The target is a putative cupin superfamily protein from Roseibium.

Target sequence: MTKSPILNIEEVLAQPDMCDENPERGKFQARFGFIGRALGTQQIGVNVTIVPPGKAAWPRHFHYINDEMFIILSGSGTLHYGEEDYPFKPMDVIHIEAGTGIPFQIHNTSETELRYLALSTLDPADVFVYPDSNKIGIMAKAAPFRDLAGDDGLPAFRKWVTTDMSIGYWEGEPDV

Starting antibody Fv, with each chain numbered sequentially: VH: EVQLVESGGGLVQPGGSLRLSCAASGYTFSDYLMHWVRQAPGKGLEWVGYNYISWGSSNYNEKFKGRFTISSDKSKNTAYLQMNSLRAEDTAVYYCSRDAGAFALKYWGQGTLVTVSS VL: DIQMTQSPSSLSASVGDRVTITCRASQAISDYLAWYQQKPGKAPKLLIYSASTLQTGVPSRFSGSGSGTDFTLTISSLQPEDFATYYCQESYRLPLTFGQGTKVEIK

Here is the predicted structure of the unmutated complex.
């Protein structure tokens, strides 16, 4: 079957196997449509993210490697970016540069539904930092919503660990 | 219905301190930003700052930084404005206001008057 | 800081008149601008946000326009209840700043 290079976002949202949700967890709640997965993209991750009033999709975080870009489709809110806060509205484009160490969060501070495209590079190795919960995410051959592993037999790797979890390089090595 | 009620205003001498409260109801308090805005008698509106209630962090108009502290108590659905080293020019009606997206101030309390006079 | 300058500082008009209030920002703010109405002894009331979006419950005789640095609030047919002071506010960057106000008086 030849894969079409065009799809409509609402068609993705109508396919349960291309969607997921974070049910309400305090200040977090969202639905996702996995556009990049549906199109089979290799280097660009794309989802549509839908956030109820007052909520955010994700904890405040930053990436070491993958750049992210967000395009506001409808609704408004506040971008929390390090110590700064910025408003956003439809047609605004937000760029989150990897490697800055500046944590961000897209917060629906409005009374209506927020919809945005979330775009990223798909470097298969990345480190995520979540300063508010003191944890680090580590990925290899993986992206947030799909595996990027080839057919070499080594599976995708994803781990979340606490930031205080460290041991010496030689610890546990025999005869050292 | 969203309701905001300020309290704690009154007469205070120069150099004194006063804490204002803003009791919020009708919505999930910690989901939104809470602003403070003041208005001197016969004058316009001046933004004081806000509290990002979920994180307990605040942003201030630089004019007030160091003298005013904005905070909140999630368990009481209440925001606070602590004012120290008060001056005569701080005499104003103080409002709390809830952000409704993109720094639009949709909901306002009725205000509480602070008078700084000897 | 962004400075907001309103014009005029006051005006008199008759019921049924078209009233126009302008607001100028000291730098480009896209359409991040709000308009408020304040009656004596009352808190401000949000009329318009994002330069042109009418807040729910606000009469359709109110409209806003503009982008960049120059913005306009229009009352298409002034009513007796529209006697008030009107403020613009930039919502682009912290600190949030307000215009000095425009007092609208009925002749």
């Amino acid at each position: 079957m030849t894969k079409s290079p065009i799809l409509n976002i609402e068609e993705v949202l109508a396919q349960p196997d291309m969607c997921d949700e974070n049910p309400e967890r305090g200040k977090f709640q969202a639905r996702f449509g996995f556009i990049g997965r549906a199109l089979g993209t290799q280097q660009i991750g794309v989802n549509v993210t839908i956030v109820p009033p007052g909520k955010a999709a994700w904890p405040r975080h930053f990436h070491y490697i993958n750049d992210e870009m967000f395009i506001i489709l409808s609704g408004s809110g506040t971008l929390h970016y390090g110590e700064e806060d910025y408003p956003f509205k439809p047609m605004d484009v937000i760029h989150i540069e990897a490697g800055t160490g500046i944590p961000f969060q897209i917060h629906n501070t409005s009374e209506t539904e927020l919809r945005y495209l979330a775009l990223s590079t798909l470097d298969p190795a990345d480190v995520f930092v979540y300063p508010d919960s003191n944890k680090i995410g580590i990925m290899a051959k993986a992206a947030p919503f799909r595996d990027l592993a080839g057919d070499d037999g080594l599976p995708a790797f994803r781990k979340w660990v606490t930031t205080d979890m460290s041991i010496g390089y030689w610890e546990g090595e025999p005869d050292v | 219905e969203v309701q905001l009620v300020e309290s704690g205003g009154g007469l205070v001498q120069p150099g004194g301190s006063l804490r204002l409260s803003c009791a919020a109801s009708g919505y999930t308090f910690s989901d939104y930003l809470m602003h403070w805005v003041r208005q001197a008698p016969g004058k316009g509106l001046e933004w004081v700052g806000y509290n990002y209630i979920s994180w307990g962090s605040s942003n201030y108009n630089e004019k007030f930084k160091g003298r005013f502290t904005i905070s909140s108590d999630k368990s009481k659905n209440t925001a606070y404005l602590q004012m120290n080293s008060l001056r005569a020019e701080d005499t104003a009606v103080y409002y709390c206001s809830r952000d409704a997206g993109a720094f639009a101030l949709k909901y306002w309390g009725q205000g509480t008057l602070v008078t700084v006079s000897s | 800081d962004i400075q907001m300058t309103q014009s005029p500082s006051s005006l008199s008009a008759s019921v049924g008149d078209r009233v126009t209030i302008t607001c100028r920002a000291s730098q480009a703010i896209s359409d991040y601008l709000a308009w408020y109405q304040q009656k004596p002894g009352k808190a401000p009331k949000l009329l318009i946000y994002s330069a042109s979006t009418l807040q729910t419950g606000v009469p359709s005789r109110f409209s806003g326009s503009g982008s960049g640095t120059d913005f306009t609030l229009t009352i298409s047919s002034l009513q007796p209840e529209d006697f008030a002071t009107y403020y613009c506010q930039e919502s682009y960057r912290l600190p949030l700043t307000f215009g000095q106000g425009t007092k609208v008086e009925i002749k």

All structures and binding outcomes here are computed predictions, and none has been measured.

## Mutant 1

Q: What do heavy-chain Asp99Glu (CDR-H3) and light-chain Ser91Asn (CDR-L3) do together?

A: They are predicted to improve binding. Asp99 only grazes target loop residue Thr109, whereas the longer Glu99 rests against it and forms a hydrogen bond. Light-chain position 91 stays marginal to target Pro87. Glutamate's reach is the likelier cause, though neither substitution is tested alone. This mutant becomes the parent sequence.

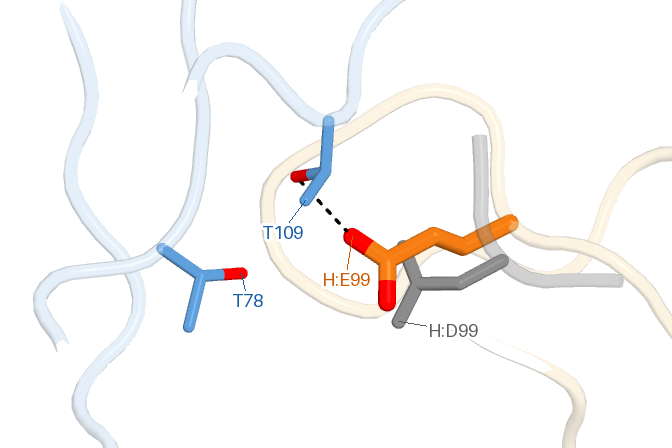
Heavy-chain Asp99Glu near target Thr78 and Thr109, with the old side chain gray, the new one orange and target residues blue. These views use one predicted model apiece and draw its polar contacts as dashes; only those that persist from model to model count as bonds in the text.

## Mutant 2

Q: How does heavy-chain Tyr52His fare in CDR-H2?

A: Predicted affinity falls. Tyrosine lies against target strand residues His80 and His107 and hydrogen-bonds to Gln105. Histidine engages only His80, and its hydrogen bond there apparently cannot replace the larger ring's coverage. Tyr52 stays.

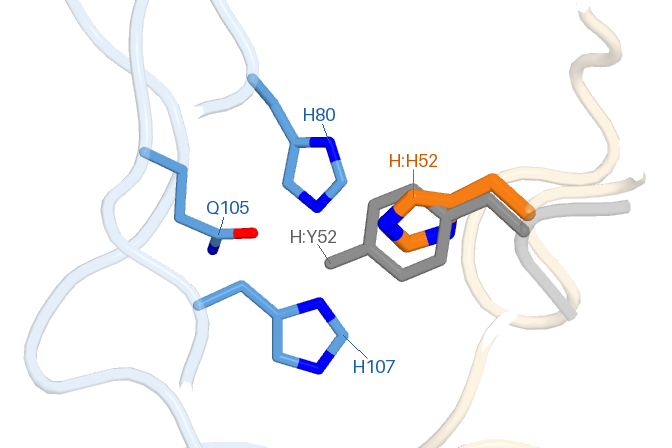
Heavy-chain Tyr52His with target His80, Gln105 and His107.

## Mutant 3

Q: What follows from heavy-chain Phe103Tyr (CDR-H3) with light-chain Asp31Pro (CDR-L1)?

A: Predicted binding is weaker. Tyr103 keeps phenylalanine's contact with target Pro87 but loses Thr78, and uncharged proline gives up the salt bridge to target Lys89. Heavy-chain Tyr50 also leaves target Asp85. Either substitution could be responsible, and neither is kept.

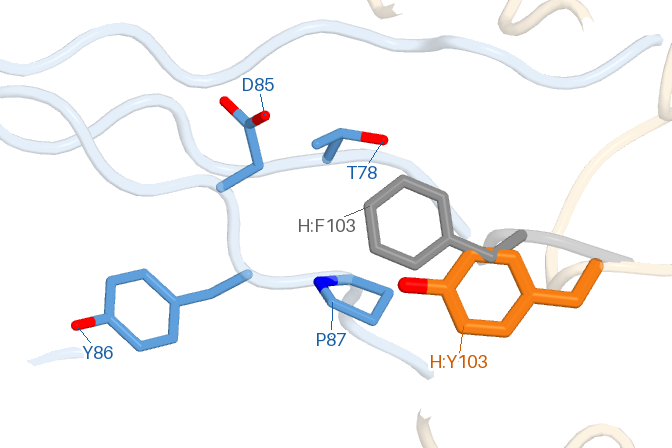
Heavy-chain Phe103Tyr with target Thr78, Asp85, Tyr86 and Pro87.

## Mutant 4

Q: What happens with heavy-chain Leu33Pro in CDR-H1?

A: It is predicted to stabilize the complex. Proline makes less contact than leucine with target Thr109, while heavy-chain Ser54 gains a backbone hydrogen bond to target Lys27. Proline restricts the backbone, so it may help by settling the neighboring loops. Pro33 joins the parent sequence.

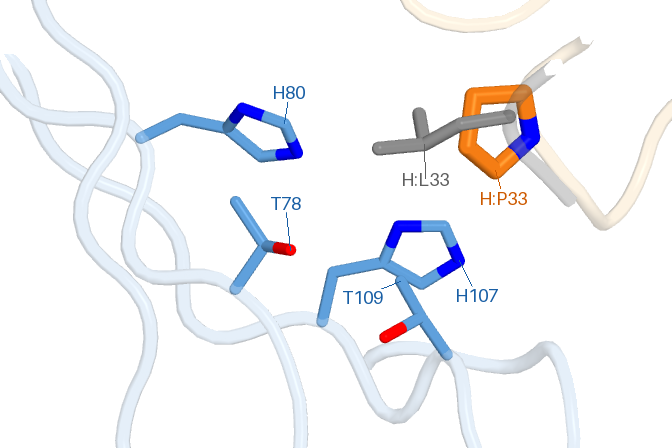
Heavy-chain Leu33Pro with target Thr78, His80, His107 and Thr109.

## Mutant 5

Q: Suppose heavy-chain Pro33Leu is paired with heavy-chain Ala104Thr in CDR-H3?

A: This mutant is expected to be a weaker binder. Leucine again presses against target Thr109, but heavy-chain Glu99 loses its packing there, and heavy-chain Tyr32 loses its hydrogen bond to the target Ser110 backbone. Neither residue at 104 holds a target contact. The result fits a preference for Pro33, without isolating Thr104. The parent sequence stands.

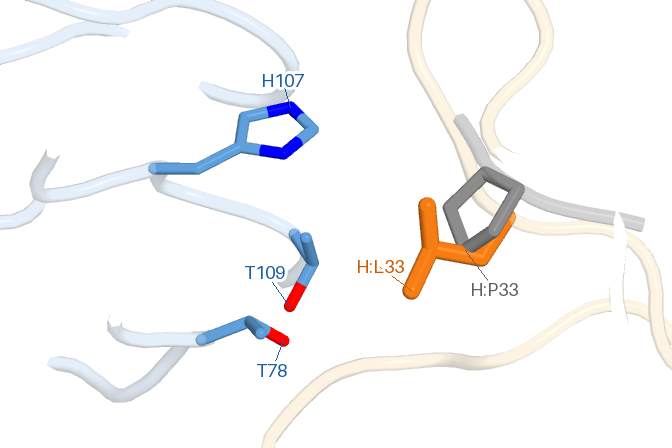
Heavy-chain Pro33Leu with target Thr78, His107 and Thr109.

## Mutant 6

Q: What about heavy-chain Ser54Arg (CDR-H2) with light-chain Asp31Tyr?

A: Predicted affinity falls sharply, and the complex cannot be modelled reliably. In the parent sequence, Ser54 sits against target Lys27 and light-chain Asp31 pairs with target Lys89. Arginine may bring like charges together, and tyrosine cannot form the salt bridge. Both are dropped.

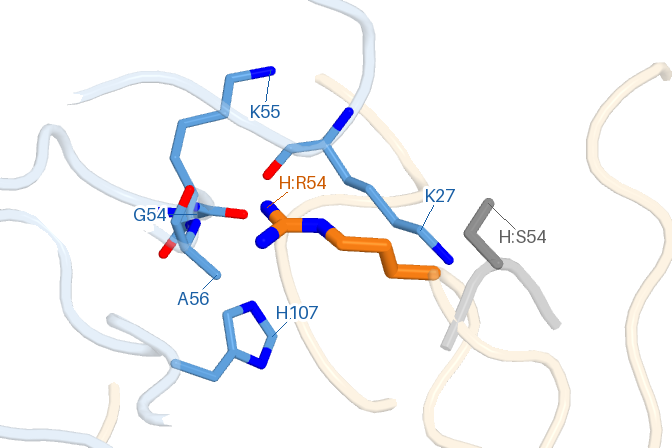
Heavy-chain Ser54Arg, laid onto the earlier design's pose, with target Lys27, Gly54, Lys55, Ala56 and His107.

## Mutant 7

Q: How does CDR-H3 respond to heavy-chain Ala102Pro?

A: Predicted binding is essentially unchanged. Proline nestles against target Ser76, Gly77 and Pro87, which alanine only brushes. However, neighboring Phe103 loses target Thr78 and Pro87, so gains and losses may cancel. Ala102 stays.

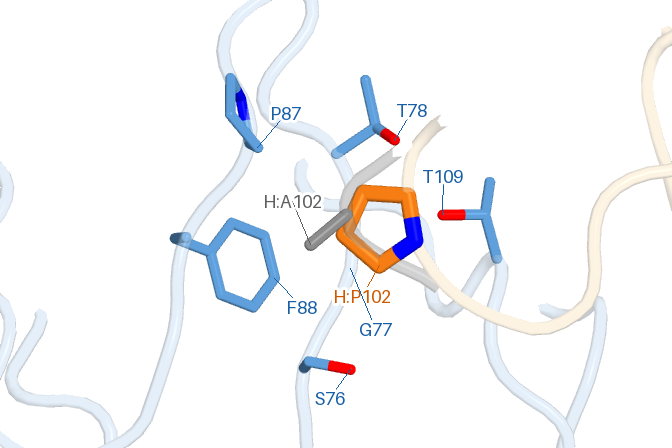
Heavy-chain Ala102Pro with target Ser76, Gly77, Thr78, Pro87, Phe88 and Thr109.

## Mutant 8

Q: What comes of heavy-chain Tyr107Glu (CDR-H3) with light-chain Asn91Phe?

A: They are predicted to impair binding severely, leaving no dependable model. Tyr107 lies against target loop residue Glu111 and hydrogen-bonds to it, so glutamate here could be repelled. Phenylalanine adds bulk where Asn91 just reaches target Pro87. Their effects cannot be separated, and neither is kept.

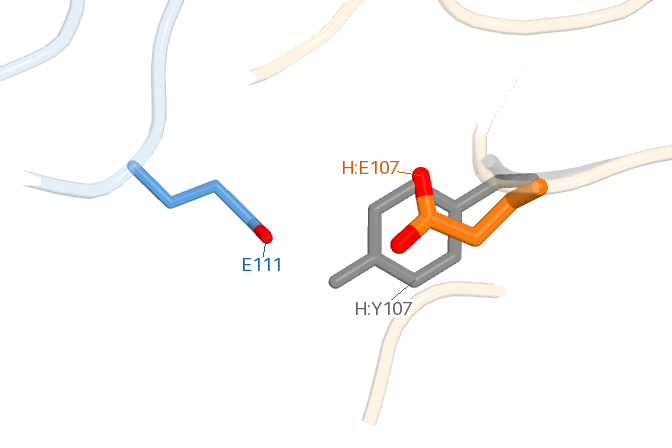
Heavy-chain Tyr107Glu, laid onto the earlier design's pose, with target Glu111.

## Mutant 9

Q: Where do heavy-chain Gly101Gln (CDR-H3) and light-chain Ser30Asn (CDR-L1) lead?

A: Predicted affinity falls. Gly101 forms a backbone-to-backbone hydrogen bond with target Thr109, which glutamine trades for a hydrogen bond to target Ser76. Light-chain position 30 remains at the fringe of target Lys89. The lost backbone pairing is the likelier cause. The parent sequence is retained.

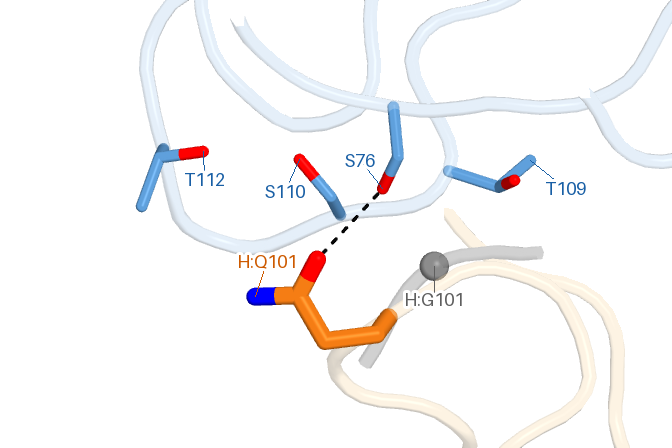
Heavy-chain Gly101Gln with target Ser76, Thr109, Ser110 and Thr112.

## Mutant 10

Q: What is the effect of heavy-chain Arg98Asn (CDR-H3) with light-chain Ser30Tyr?

A: Predicted binding is far weaker, with no trustworthy placement of the antibody. Short, neutral asparagine cannot reproduce the salt bridge from Arg98 to target Glu111. That loss may be the cause, though the bulky tyrosine near target Lys89 could contribute. Both are discarded.

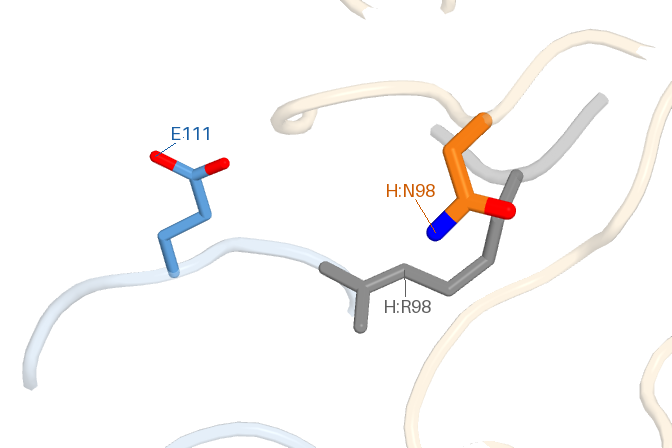
Heavy-chain Arg98Asn with target Glu111.

## Mutant 11

Q: How do heavy-chain Tyr32Asp (CDR-H1) and Ser54Val fare together?

A: They are predicted to destabilize the complex greatly. Tyr32 lies against target Gly54 and Thr109 and hydrogen-bonds to the backbone of target Gly54 and Ser110. Aspartate loses these contacts and puts a negative charge near target Glu111. Valine loses serine's hold on target Lys27, and heavy-chain Asp31 parts from target Lys55. Repulsion and lost contacts probably combine, and the parent sequence stands.

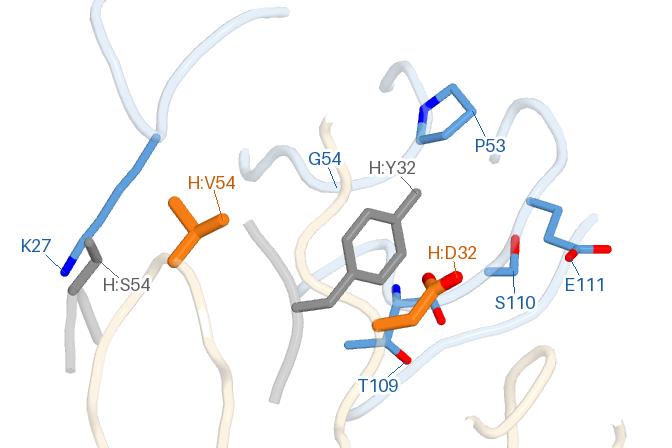
Heavy-chain Tyr32Asp and Ser54Val with target Lys27, Pro53, Gly54, Thr109, Ser110 and Glu111.

## Mutant 12

Q: What results from heavy-chain Ile53Pro (CDR-H2) with heavy-chain Ala104Thr?

A: Predicted affinity rises. Neither position holds a target contact before or after, and heavy-chain Asp31 even loses its salt bridge to target Lys55 and its backbone hydrogen bond to target His107. The contacts do not explain the gain. Loop shape may matter, but neither substitution is isolated. Both enter the parent sequence.

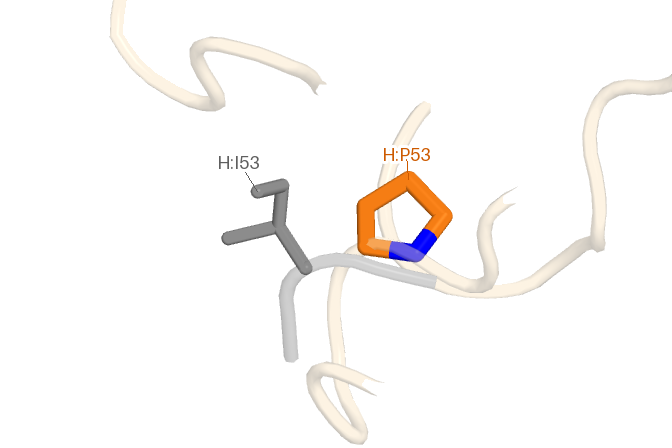
Heavy-chain Ile53Pro, with the old binder laid onto the new pose and no target residue close enough to be drawn.

## Mutant 13

Q: What does heavy-chain Gly101Tyr do alone?

A: It is predicted to impair binding. The ring rests against target Ser76, but the backbone hydrogen bond to target Thr109 disappears, as it does with glutamine. Heavy-chain Asp31 regains target Lys55 and His107 without rescuing the mutant. Glycine's small size and flexibility probably permit the close backbone approach, and Gly101 stays.

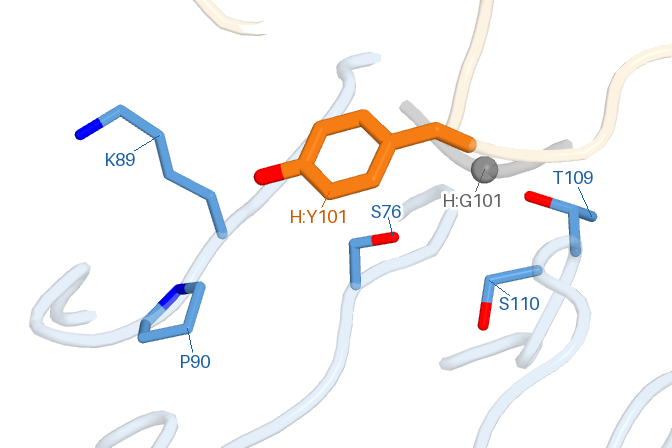
Heavy-chain Gly101Tyr with target Ser76, Lys89, Pro90, Thr109 and Ser110.

## Mutant 14

Q: What about heavy-chain Tyr107Arg with light-chain Tyr32Trp (CDR-L1)?

A: This mutant is expected to be a much weaker binder, and its pose is uncertain. Light-chain Tyr32 covers target Pro87, Phe88 and Lys89, hydrogen-bonding to Asp92 and the backbone of Pro87 and Lys89. Tryptophan is larger and lacks the hydroxyl. Arginine replaces the tyrosine bonded to target Glu111, although its charge could suit that partner. Either change may be at fault, and neither is kept.

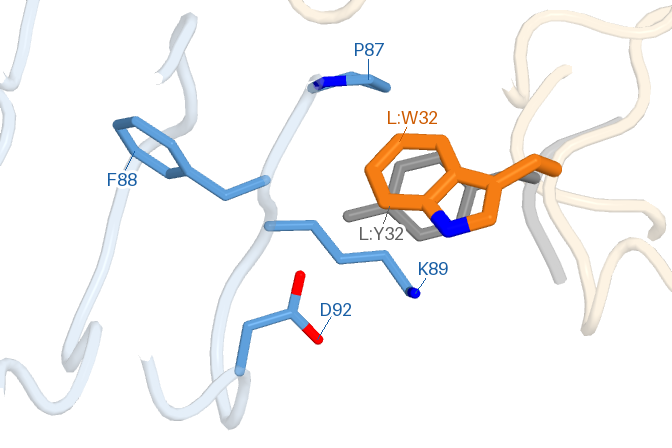
Light-chain Tyr32Trp with target Pro87, Phe88, Lys89 and Asp92.

## What the target favors

The best design is mutant 12, with far stronger predicted binding than the start and a confidently modelled interface. It carries heavy-chain Leu33Pro, Ile53Pro, Asp99Glu and Ala104Thr, and light-chain Ser91Asn.

Final sequence: VH: EVQLVESGGGLVQPGGSLRLSCAASGYTFSDYPMHWVRQAPGKGLEWVGYNYPSWGSSNYNEKFKGRFTISSDKSKNTAYLQMNSLRAEDTAVYYCSREAGAFTLKYWGQGTLVTVSS VL: DIQMTQSPSSLSASVGDRVTITCRASQAISDYLAWYQQKPGKAPKLLIYSASTLQTGVPSRFSGSGSGTDFTLTISSLQPEDFATYYCQENYRLPLTFGQGTKVEIK

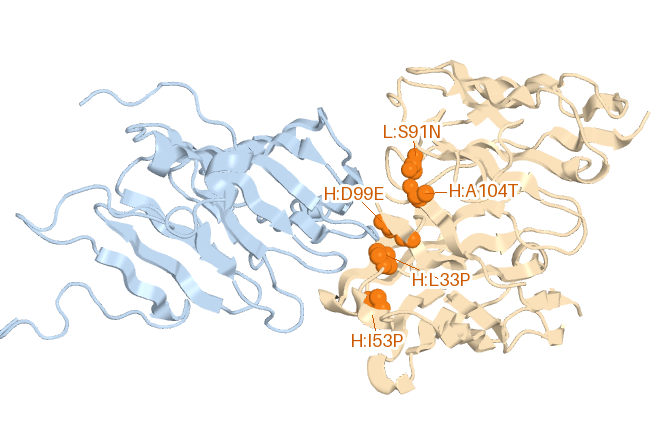
The whole final complex, with the target pale blue, the binder pale orange and side chains that differ from the start as orange spheres.

Around the target loop from Thr109 to Glu111, the predictions favor heavy-chain Gly101 for backbone pairing, Glu99 for hydrogen-bonding reach, and Tyr32 and Pro33 for close fit. Target Glu111 is met by positive heavy-chain Arg98 and Lys106 and by the hydrogen bond from Tyr107.

Along the target strands, they favor aromatic side chains: heavy-chain Tyr52 and Trp55 at His107, and heavy-chain Phe103 and light-chain Tyr32 at Pro87. Polar heavy-chain Tyr50 and Asn59 hydrogen-bond to target Asp85. Acidic light-chain Asp31 suits target Lys89, and small heavy-chain Ser54 sits by target Lys27.

The predictions argue against tyrosine or glutamine at heavy-chain 101 and histidine at heavy-chain 52. Less certainly, because the evidence comes from paired substitutions, they disfavor acids near target Glu111, arginine near target Lys27, and giving up the salt bridges to target Glu111 and Lys89.